# Reading a Nanobody Interface One Replacement at a Time

The target is a putative quinol monooxygenase from unclassified Amnibacterium.

Target sequence: MTSGEAVTLLVTLQAGAGSGNRLRDELATLAALSRADPGCVRYDVLEDLQVRDRFVLWEEWLDEASLVDHNTKPHVARFLEVAAALSAVPMEVQRLRRSA

Starting nanobody, the binder, with residues numbered in order along the chain: QVQLVESGGGLVQAGGSLRLSCAASESIFSLYSVGWFRQAPGPEREFVATIFINVGVAYYRNSVKGRFTISRDNAKNTVYLQMNNMKPEDTAVYYCAASRGMAFSRADNYDYWGQGTQVTVSS

Computed backbone of the complex, before any changes:
Amino acid sequence: MTSGEAVTLLVTLQAGAGSGNRLRDELATLAALSRADPGCVRYDVLEDLQVRDRFVLWEEWLDEASLVDHNTKPHVARFLEVAAALSAVPMEVQRLRRSA
Amino acid sequence: QVQLVESGGGLVQAGGSLRLSCAASESIFSLYSVGWFRQAPGPEREFVATIFINVGVAYYRNSVKGRFTISRDNAKNTVYLQMNNMKPEDTAVYYCAASRGMAFSRADNYDYWGQGTQVTVSS
Repeated sequence: MTSGEAVTLLVTLQAGAGSGNRLRDELATLAALSRADPGCVRYDVLEDLQVRDRFVLWEEWLDEASLVDHNTKPHVARFLEVAAALSAVPMEVQRLRRSA
Repeated sequence: QVQLVESGGGLVQAGGSLRLSCAASESIFSLYSVGWFRQAPGPEREFVATIFINVGVAYYRNSVKGRFTISRDNAKNTVYLQMNNMKPEDTAVYYCAASRGMAFSRADNYDYWGQGTQVTVSS
């Protein structure tokens, strides 16, 4: 029986000029490590088919505590540093609830 | 309940500098994200910068990259925004904002807000 509400996130990233392939590779590494974090239900990297080098992370976490714990991991800290260098604009995070 | 108090706003000529301070009512290590937003005439608060307290990584709106620097002083429980080479379009009320979770450029991701400090850049 689940004790908390699931948390769904969509995170949008836009690579700077020349940084698309590097950002894609870093997102793949982040996703692989994050799927092993306790409470990770989903961690997918999606590419926008119309906007070059724009990516969406589709994340789902068992509950808020799992997401908070994930945010403490070294692989998240490393990715924040890398994304700051590779992104054209700051990433955006949407918090969502599954409704259907 | 975390309270945030901004200071350091004022009038500056274009090309000048100002440093804003945001003092927190408790240890800033209880906060994951601390950032600055600004509101010029109009309804929207615009993202300026955020710093992730534990890792020290900062993110900036593109129009301020290279001119503004966000930093922290853990001993004083204070986050700073150093604003250099200021332009008339930087004129706004600047707000300090914080979250206990990871927050970036969306204002609705921040739970705690200061009352704001006016910054005016004259030409």

Everything below, structures and outcomes alike, is computed rather than measured, so experiments could disagree.

## Step 1: R106->K

Does R106->K in the binder affect how it holds the target? It seems to: predicted binding weakens, and the starting design stays as the baseline. R106 sits in CDR3, the third of the nanobody's binding loops. In the baseline its side chain hydrogen-bonds to the backbone of the target's V93, on a strand. With lysine there, the model finds no placement it trusts, so the new contacts can't be read. Lysine keeps the positive charge, so charge alone is probably not enough; arginine's larger head group, with more hydrogen-bonding nitrogens, may matter here.

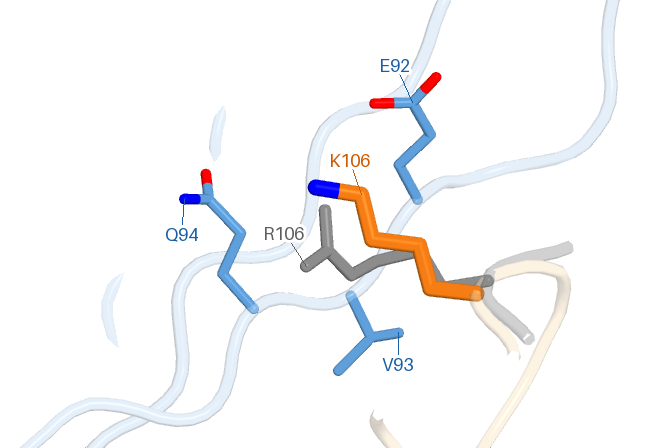
Close-up of R106->K, with the old side chain gray, the new one orange and the target's E92, V93 and Q94 blue. Here and below, any dashes link polar atoms that lie close in one sampled model; some don't hold up in repeat predictions, and the text doesn't count them.

## Step 2: Y59->F with N109->Q

Take two replacements together, Y59->F in CDR2 and N109->Q in CDR3. Is this variant a tighter or a looser binder than the baseline? Looser, by prediction, so the baseline stands. Before the change, Y59 hydrogen-bonds through its side chain to the backbone of the target's L80 and A84, and lies against A83, A84, P90 and M91. N109 only grazes V93. The variant has no dependable modelled pose, so its contacts explain nothing, and the pair alone can't show which replacement does the harm.

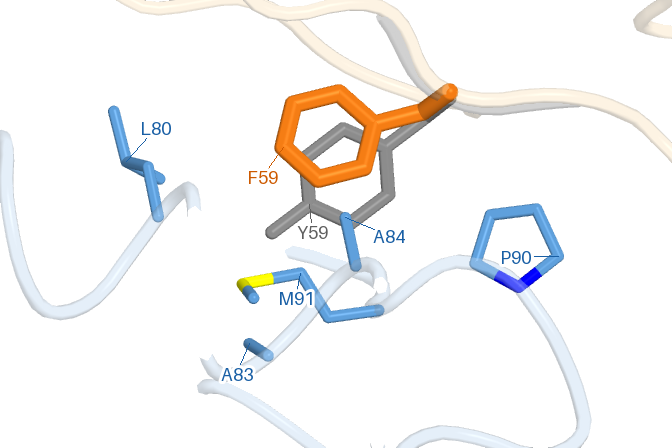
Close-up of Y59->F, the variant laid onto the earlier design's pose, near target residues L80, A83, A84, P90 and M91.

## Step 3: Y59->F

What if Y59->F is made alone? Would losing the tyrosine's hydroxyl compromise the binder's hold? Unlikely: the predicted hold tightens by a large margin, and this variant becomes the baseline. F59 gives up both hydrogen bonds, to L80 and A84, and its contact with P90, but still rests on the target's A83, A84 and M91. Elsewhere, the backbone of S105 now hydrogen-bonds to the backbone of M91, and R106 reaches Q94. A likely reason is that tucking a polar hydroxyl against this greasy surface costs more than its hydrogen bonds repay. Set beside step 2, the result also points to N109->Q as the likely harmful half of that pair.

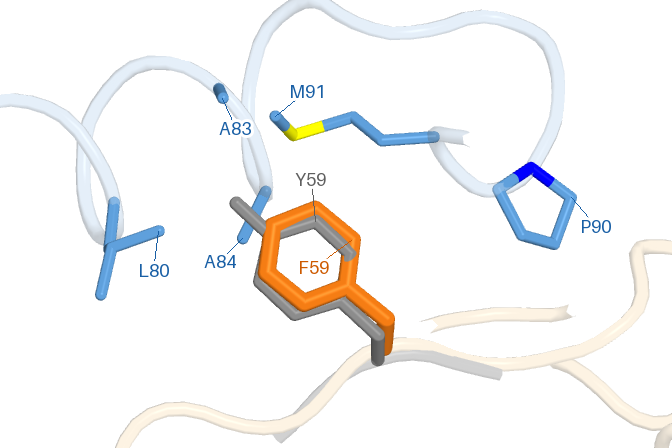
Close-up of Y59->F beside target residues L80, A83, A84, P90 and M91.

## Step 4: F104->L

How does F104->L, in CDR3, change binding strength? It increases, according to the prediction, and the variant becomes the baseline. F104 lies over the target's L80, M91 and V93; the smaller L104 covers P90 and M91 instead. The surroundings shift too. F59 gains P90, and R106 forms a salt bridge with the target's E92, while M102 loses N71 and S105 loses its hydrogen bonds to M91. The gains apparently outweigh the losses, perhaps because a compact, greasy leucine suits this spot better than a bulky ring.

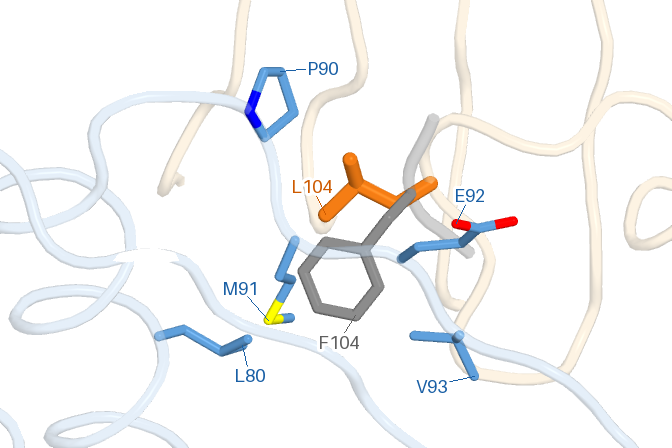
Close-up of F104->L near target residues L80, P90, M91, E92 and V93.

## Step 5: S105->Y

S105 is a small CDR3 residue lightly touching the target's M91 and E92. Does S105->Y affect binding? It seems to: predicted binding weakens greatly, and the baseline is unchanged. No trustworthy pose emerges for the tyrosine, so there are no new contacts to compare. The plainest inference is size: a large aromatic side chain probably doesn't fit where a serine sits this close to the target.

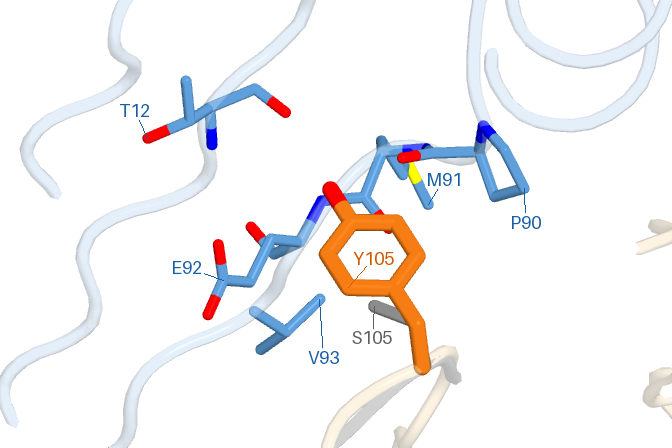
Close-up of S105->Y, the variant laid onto the earlier design's pose, near target residues T12, P90, M91, E92 and V93.

## Step 6: F29->S with A107->P

Now two replacements away from the contact surface: F29->S in CDR1 and A107->P in CDR3. Is the double variant tighter or looser than the baseline? Tighter, the model predicts, and it becomes the baseline. Yet neither position has a lasting contact with the target, before or after. The contacts therefore don't explain the gain. Proline does stiffen a backbone, which might help CDR3 hold its shape, but nothing here separates its effect from that of F29->S.

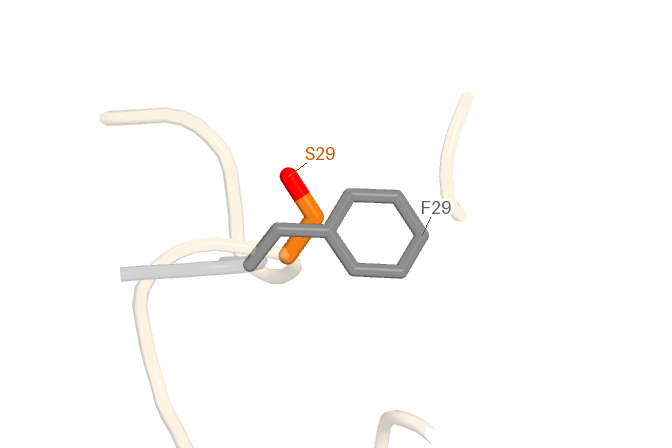
Close-up of F29->S, with no target residue close enough to be drawn.

## Step 7: F59->Y

Would returning the hydroxyl at position 59, F59->Y, compromise the hold on the target? Yes, likely: the computed binding is weaker, and F59 stays in the baseline. On paper the tyrosine looks richer. It regains side-chain hydrogen bonds to the backbone of the target's L80 and A84, keeps A83, A84 and P90, and adds M91. Meanwhile V57, also in CDR2, loses its contact with L80. This agrees with step 3: the hydroxyl's hydrogen bonds seem not to repay the cost of burying it.

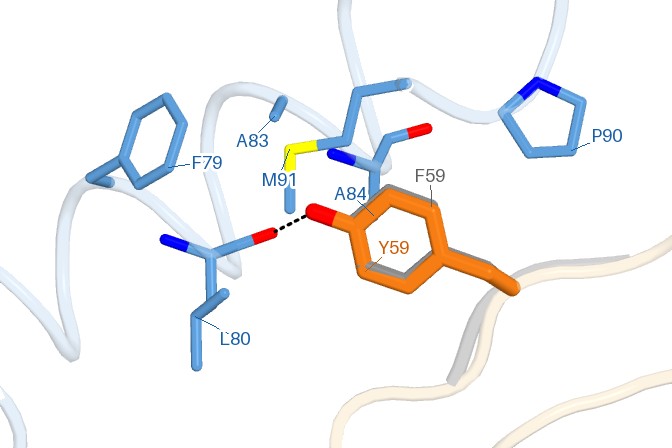
Close-up of F59->Y near target residues F79, L80, A83, A84, P90 and M91.

## Step 8: F52->W with R106->T

What happens to binding strength when F52->W in CDR2 is combined with R106->T in CDR3? It decreases sharply, in prediction, and the baseline remains. F52 lies against the target's L80, while R106 touches E92 and Q94. The pair leaves no reliable pose. Threonine is short and uncharged, so it can't replace arginine's attraction to the acidic E92; tryptophan is bulkier than phenylalanine and may crowd L80. Either could be to blame, and this step can't divide the loss between them.

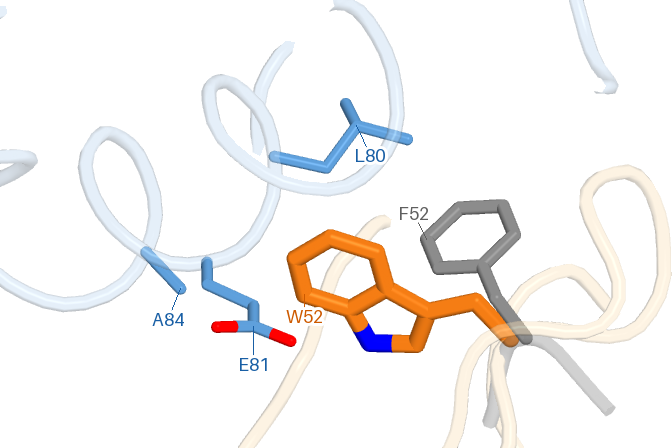
Close-up of F52->W near target residues L80, E81 and A84.

## Step 9: Y32->N

Y32, in CDR1, hydrogen-bonds through its side chain to the backbone of the target's N71 and also rests against that residue. Does Y32->N affect binding? It doesn't appear to: predicted affinity is about the same, and the baseline is kept. N32 just brushes N71. Around it, M102 loses L80 and L104 loses P90, while F59 gains L80. With so much rearranged and so little changed overall, the tyrosine's visible contacts probably contribute only modestly.

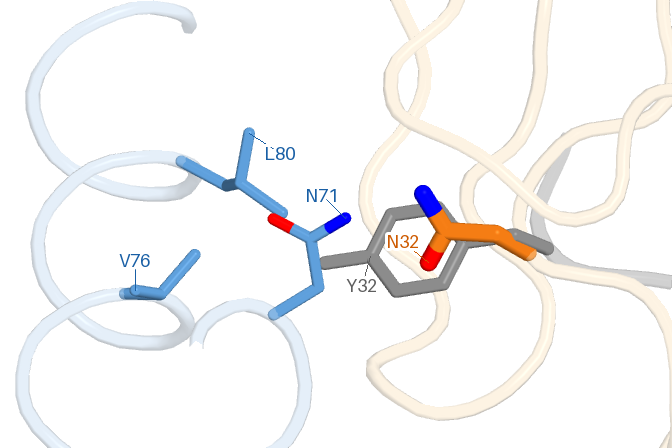
Close-up of Y32->N near target residues N71, V76 and L80.

## Step 10: F52->R with N109->F

Consider F52->R in CDR2 together with N109->F in CDR3. Is the result a tighter or a looser binder? Much looser, by prediction, so the baseline holds. F52 offers a greasy ring to the target's L80, and N109 now hydrogen-bonds through its side chain to the backbone of V93. Arginine would put a charge against a greasy leucine, and phenylalanine can't make that side-chain hydrogen bond. Both are plausible faults, but the variant has no firm pose and the two stay entangled.

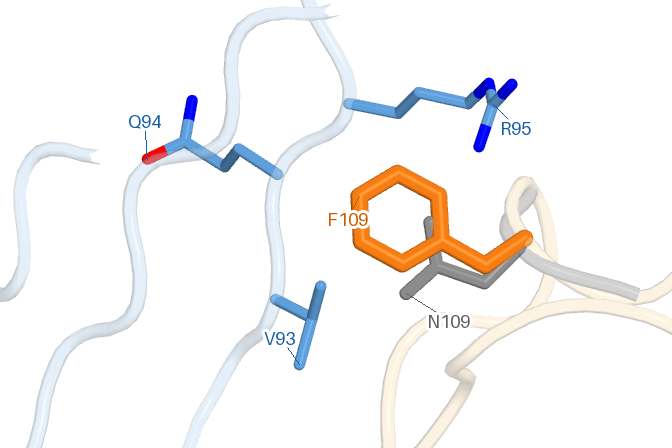
Close-up of N109->F, the variant laid onto the earlier design's pose, near target residues V93, Q94 and R95.

## Step 11: V57->M

V57, in CDR2, nestles against the target's L80 and E81. Would V57->M, one greasy side chain for another, compromise the hold? Yes, likely, and badly: the predicted loss is large, and the baseline stays put. The model offers no convincing pose for the methionine. Because both residues are nonpolar, the difference is more likely one of shape, with the longer, floppier methionine fitting poorly where the compact valine sits.

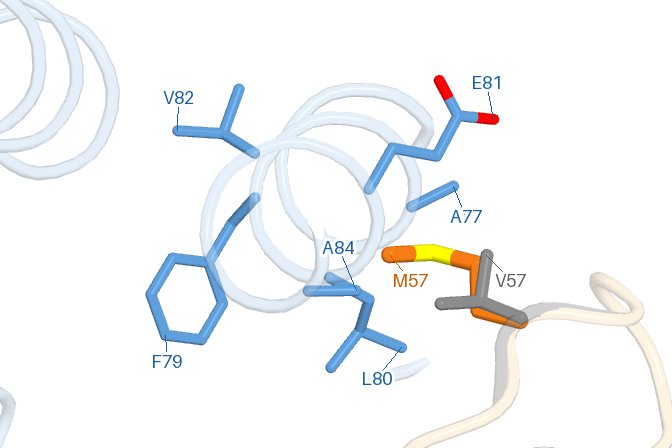
Close-up of V57->M, the variant laid onto the earlier design's pose, near target residues A77, F79, L80, E81, V82 and A84.

## Step 12: N54->L with N109->F

What do N54->L in CDR2 and N109->F in CDR3 do to binding strength when made together? They lower it greatly, in the model's estimate, and the baseline is retained. N54 has no lasting contact with the target, whereas N109 hydrogen-bonds to the backbone of V93. The pose is again unreliable. Losing N109's hydrogen bond is a reasonable suspect, since N109->F also appears in the losing pair of step 10, but N54->L can't be cleared.

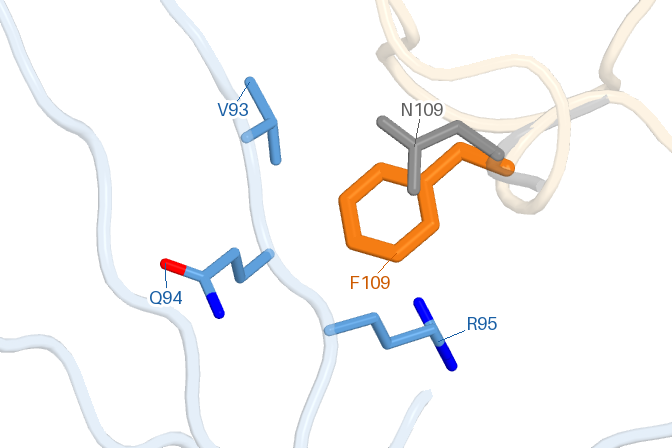
Close-up of N109->F, the variant laid onto the earlier design's pose, near target residues V93, Q94 and R95.

## Step 13: M102->F

M102, in CDR3, touches the target's L80 and V93. Does M102->F affect binding? It seems to: predicted binding improves, and the variant becomes the baseline. F102 keeps L80 and V93 and adds N71 and M91, so one side chain now bridges helix, loop and strand. The likely reason is that a broad, flat aromatic ring covers more of this mostly greasy patch than methionine's slim chain.

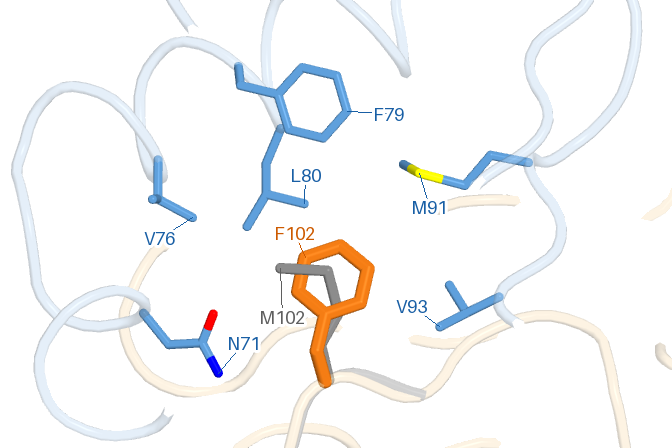
Close-up of M102->F near target residues N71, V76, F79, L80, M91 and V93.

## Step 14: F102->I

Does position 102 need a ring, or just something greasy? With F102->I, is the binder tighter or looser than the baseline? Looser, the prediction says, and F102 stays. I102 keeps only N71, giving up the target's L80, M91 and V93. Y32 moves onto L80, but F59 loses M91. The smaller isoleucine probably can't span the surface that the phenylalanine covers.

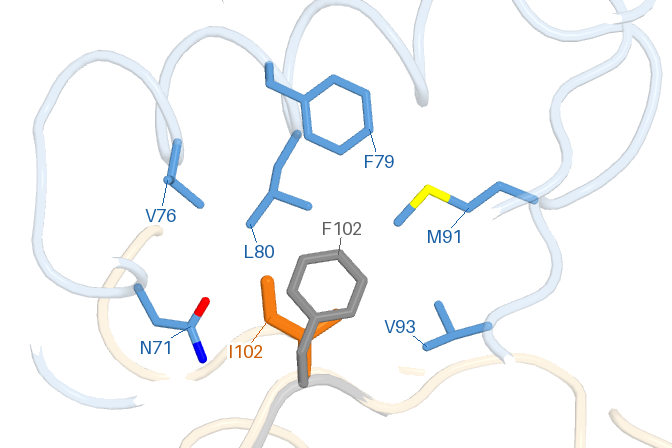
Close-up of F102->I near target residues N71, V76, F79, L80, M91 and V93.

## Step 15: V55->T

V55, in CDR2, rests on the target's A77. Would V55->T, close in size but carrying a hydroxyl, compromise the hold? Unlikely: the predicted hold stays about the same, and the baseline is not replaced. T55 still rests on A77. The similar size probably preserves the fit, and this spot seems to tolerate a little polarity.

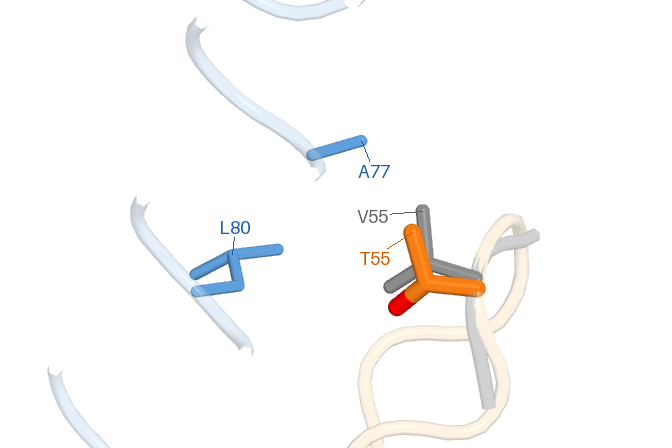
Close-up of V55->T near target residues A77 and L80.

## Step 16: L104->F

With F102 now in place, what does L104->F do to binding strength? It decreases by a wide margin, in prediction, and L104 is kept. L104 covers the target's P90 and M91. F104 turns to L80, M91 and V93, residues that F102 already covers, and F59 loses P90. A second large ring may simply be redundant or crowded here, which fits the predicted gain from F104->L in step 4.

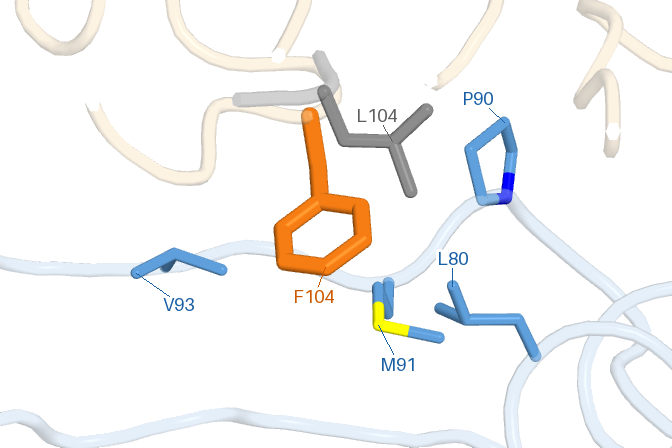
Close-up of L104->F near target residues L80, P90, M91 and V93.

## Step 17: F59->L

F59 now touches the target's L80, A83, A84, P90 and M91. Leucine is greasy too, so does F59->L affect binding? It seems to: predicted binding weakens severely, and the baseline is unchanged. The model has no solid pose for L59. Leucine lacks the flat ring that reaches all these residues, so greasiness alone is probably not sufficient at this position.

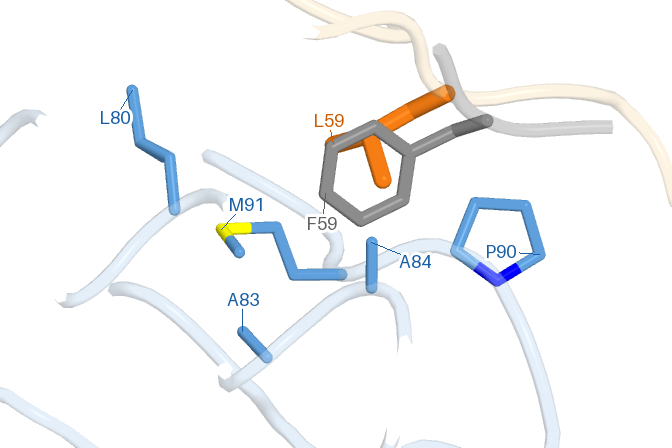
Close-up of F59->L near target residues L80, A83, A84, P90 and M91.

## Step 18: F59->Y

With F102 present, is F59->Y a tighter or a looser binder than the baseline? Looser, as modelled, so F59 remains. Y59 keeps every target residue F59 touches and adds side-chain hydrogen bonds to the backbone of L80 and A84. But V57 loses L80, F102 loses M91, and S105 loses its side-chain hydrogen bond to the backbone of M91. As before, the hydroxyl seems to cost more than it brings.

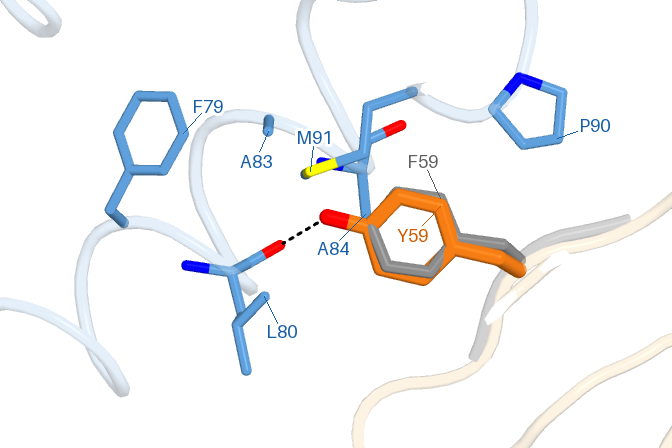
Close-up of F59->Y near target residues F79, L80, A83, A84, P90 and M91.

## What this target wants from a binder

The overall best design is the baseline from step 13. It carries F29->S, Y59->F, M102->F, F104->L and A107->P, and is predicted to bind far better than the start.

Final sequence: QVQLVESGGGLVQAGGSLRLSCAASESISSLYSVGWFRQAPGPEREFVATIFINVGVAFYRNSVKGRFTISRDNAKNTVYLQMNNMKPEDTAVYYCAASRGFALSRPDNYDYWGQGTQVTVSS

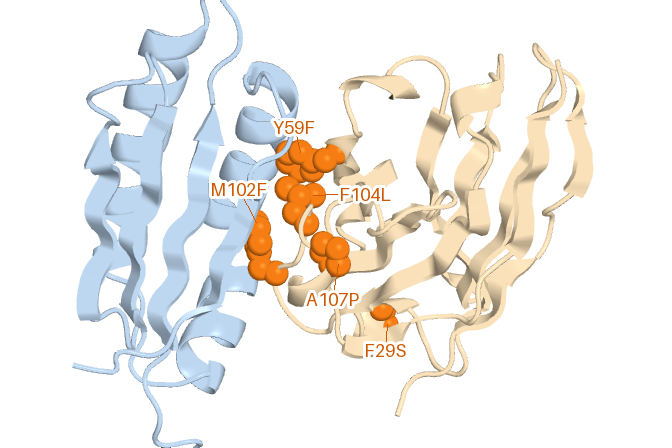
The whole final complex, with the target pale blue, the binder pale orange and the side chains that differ from the start as orange spheres.

The predictions favor a greasy binder surface, shaped to fit the target's L80, A83, A84, P90 and M91, with a few polar contacts at its edge along V93 and Q94. Position 59 wants phenylalanine: tyrosine's hydroxyl is predicted to cost affinity, and leucine to cost more. Position 102 also favors phenylalanine, over methionine and isoleucine. Position 104 favors leucine over phenylalanine, so more aromatic surface is not always better.

Position 57 wants compact valine rather than methionine, and position 105 wants something small like serine, not tyrosine. At 106, arginine is favored over lysine; threonine was tried only in a pair. At 109, asparagine looks best, with glutamine implicated by comparison and phenylalanine suspect only from pairs. Phenylalanine at 52 also seems worth keeping, though its replacements were never tested alone. Positions 32 and 55 look more forgiving, at least to asparagine and threonine respectively.

What to avoid, then, is extra bulk in tight spots, buried hydroxyls added for the sake of a hydrogen bond, and the assumption that a longer list of contacts must mean a better predicted binder.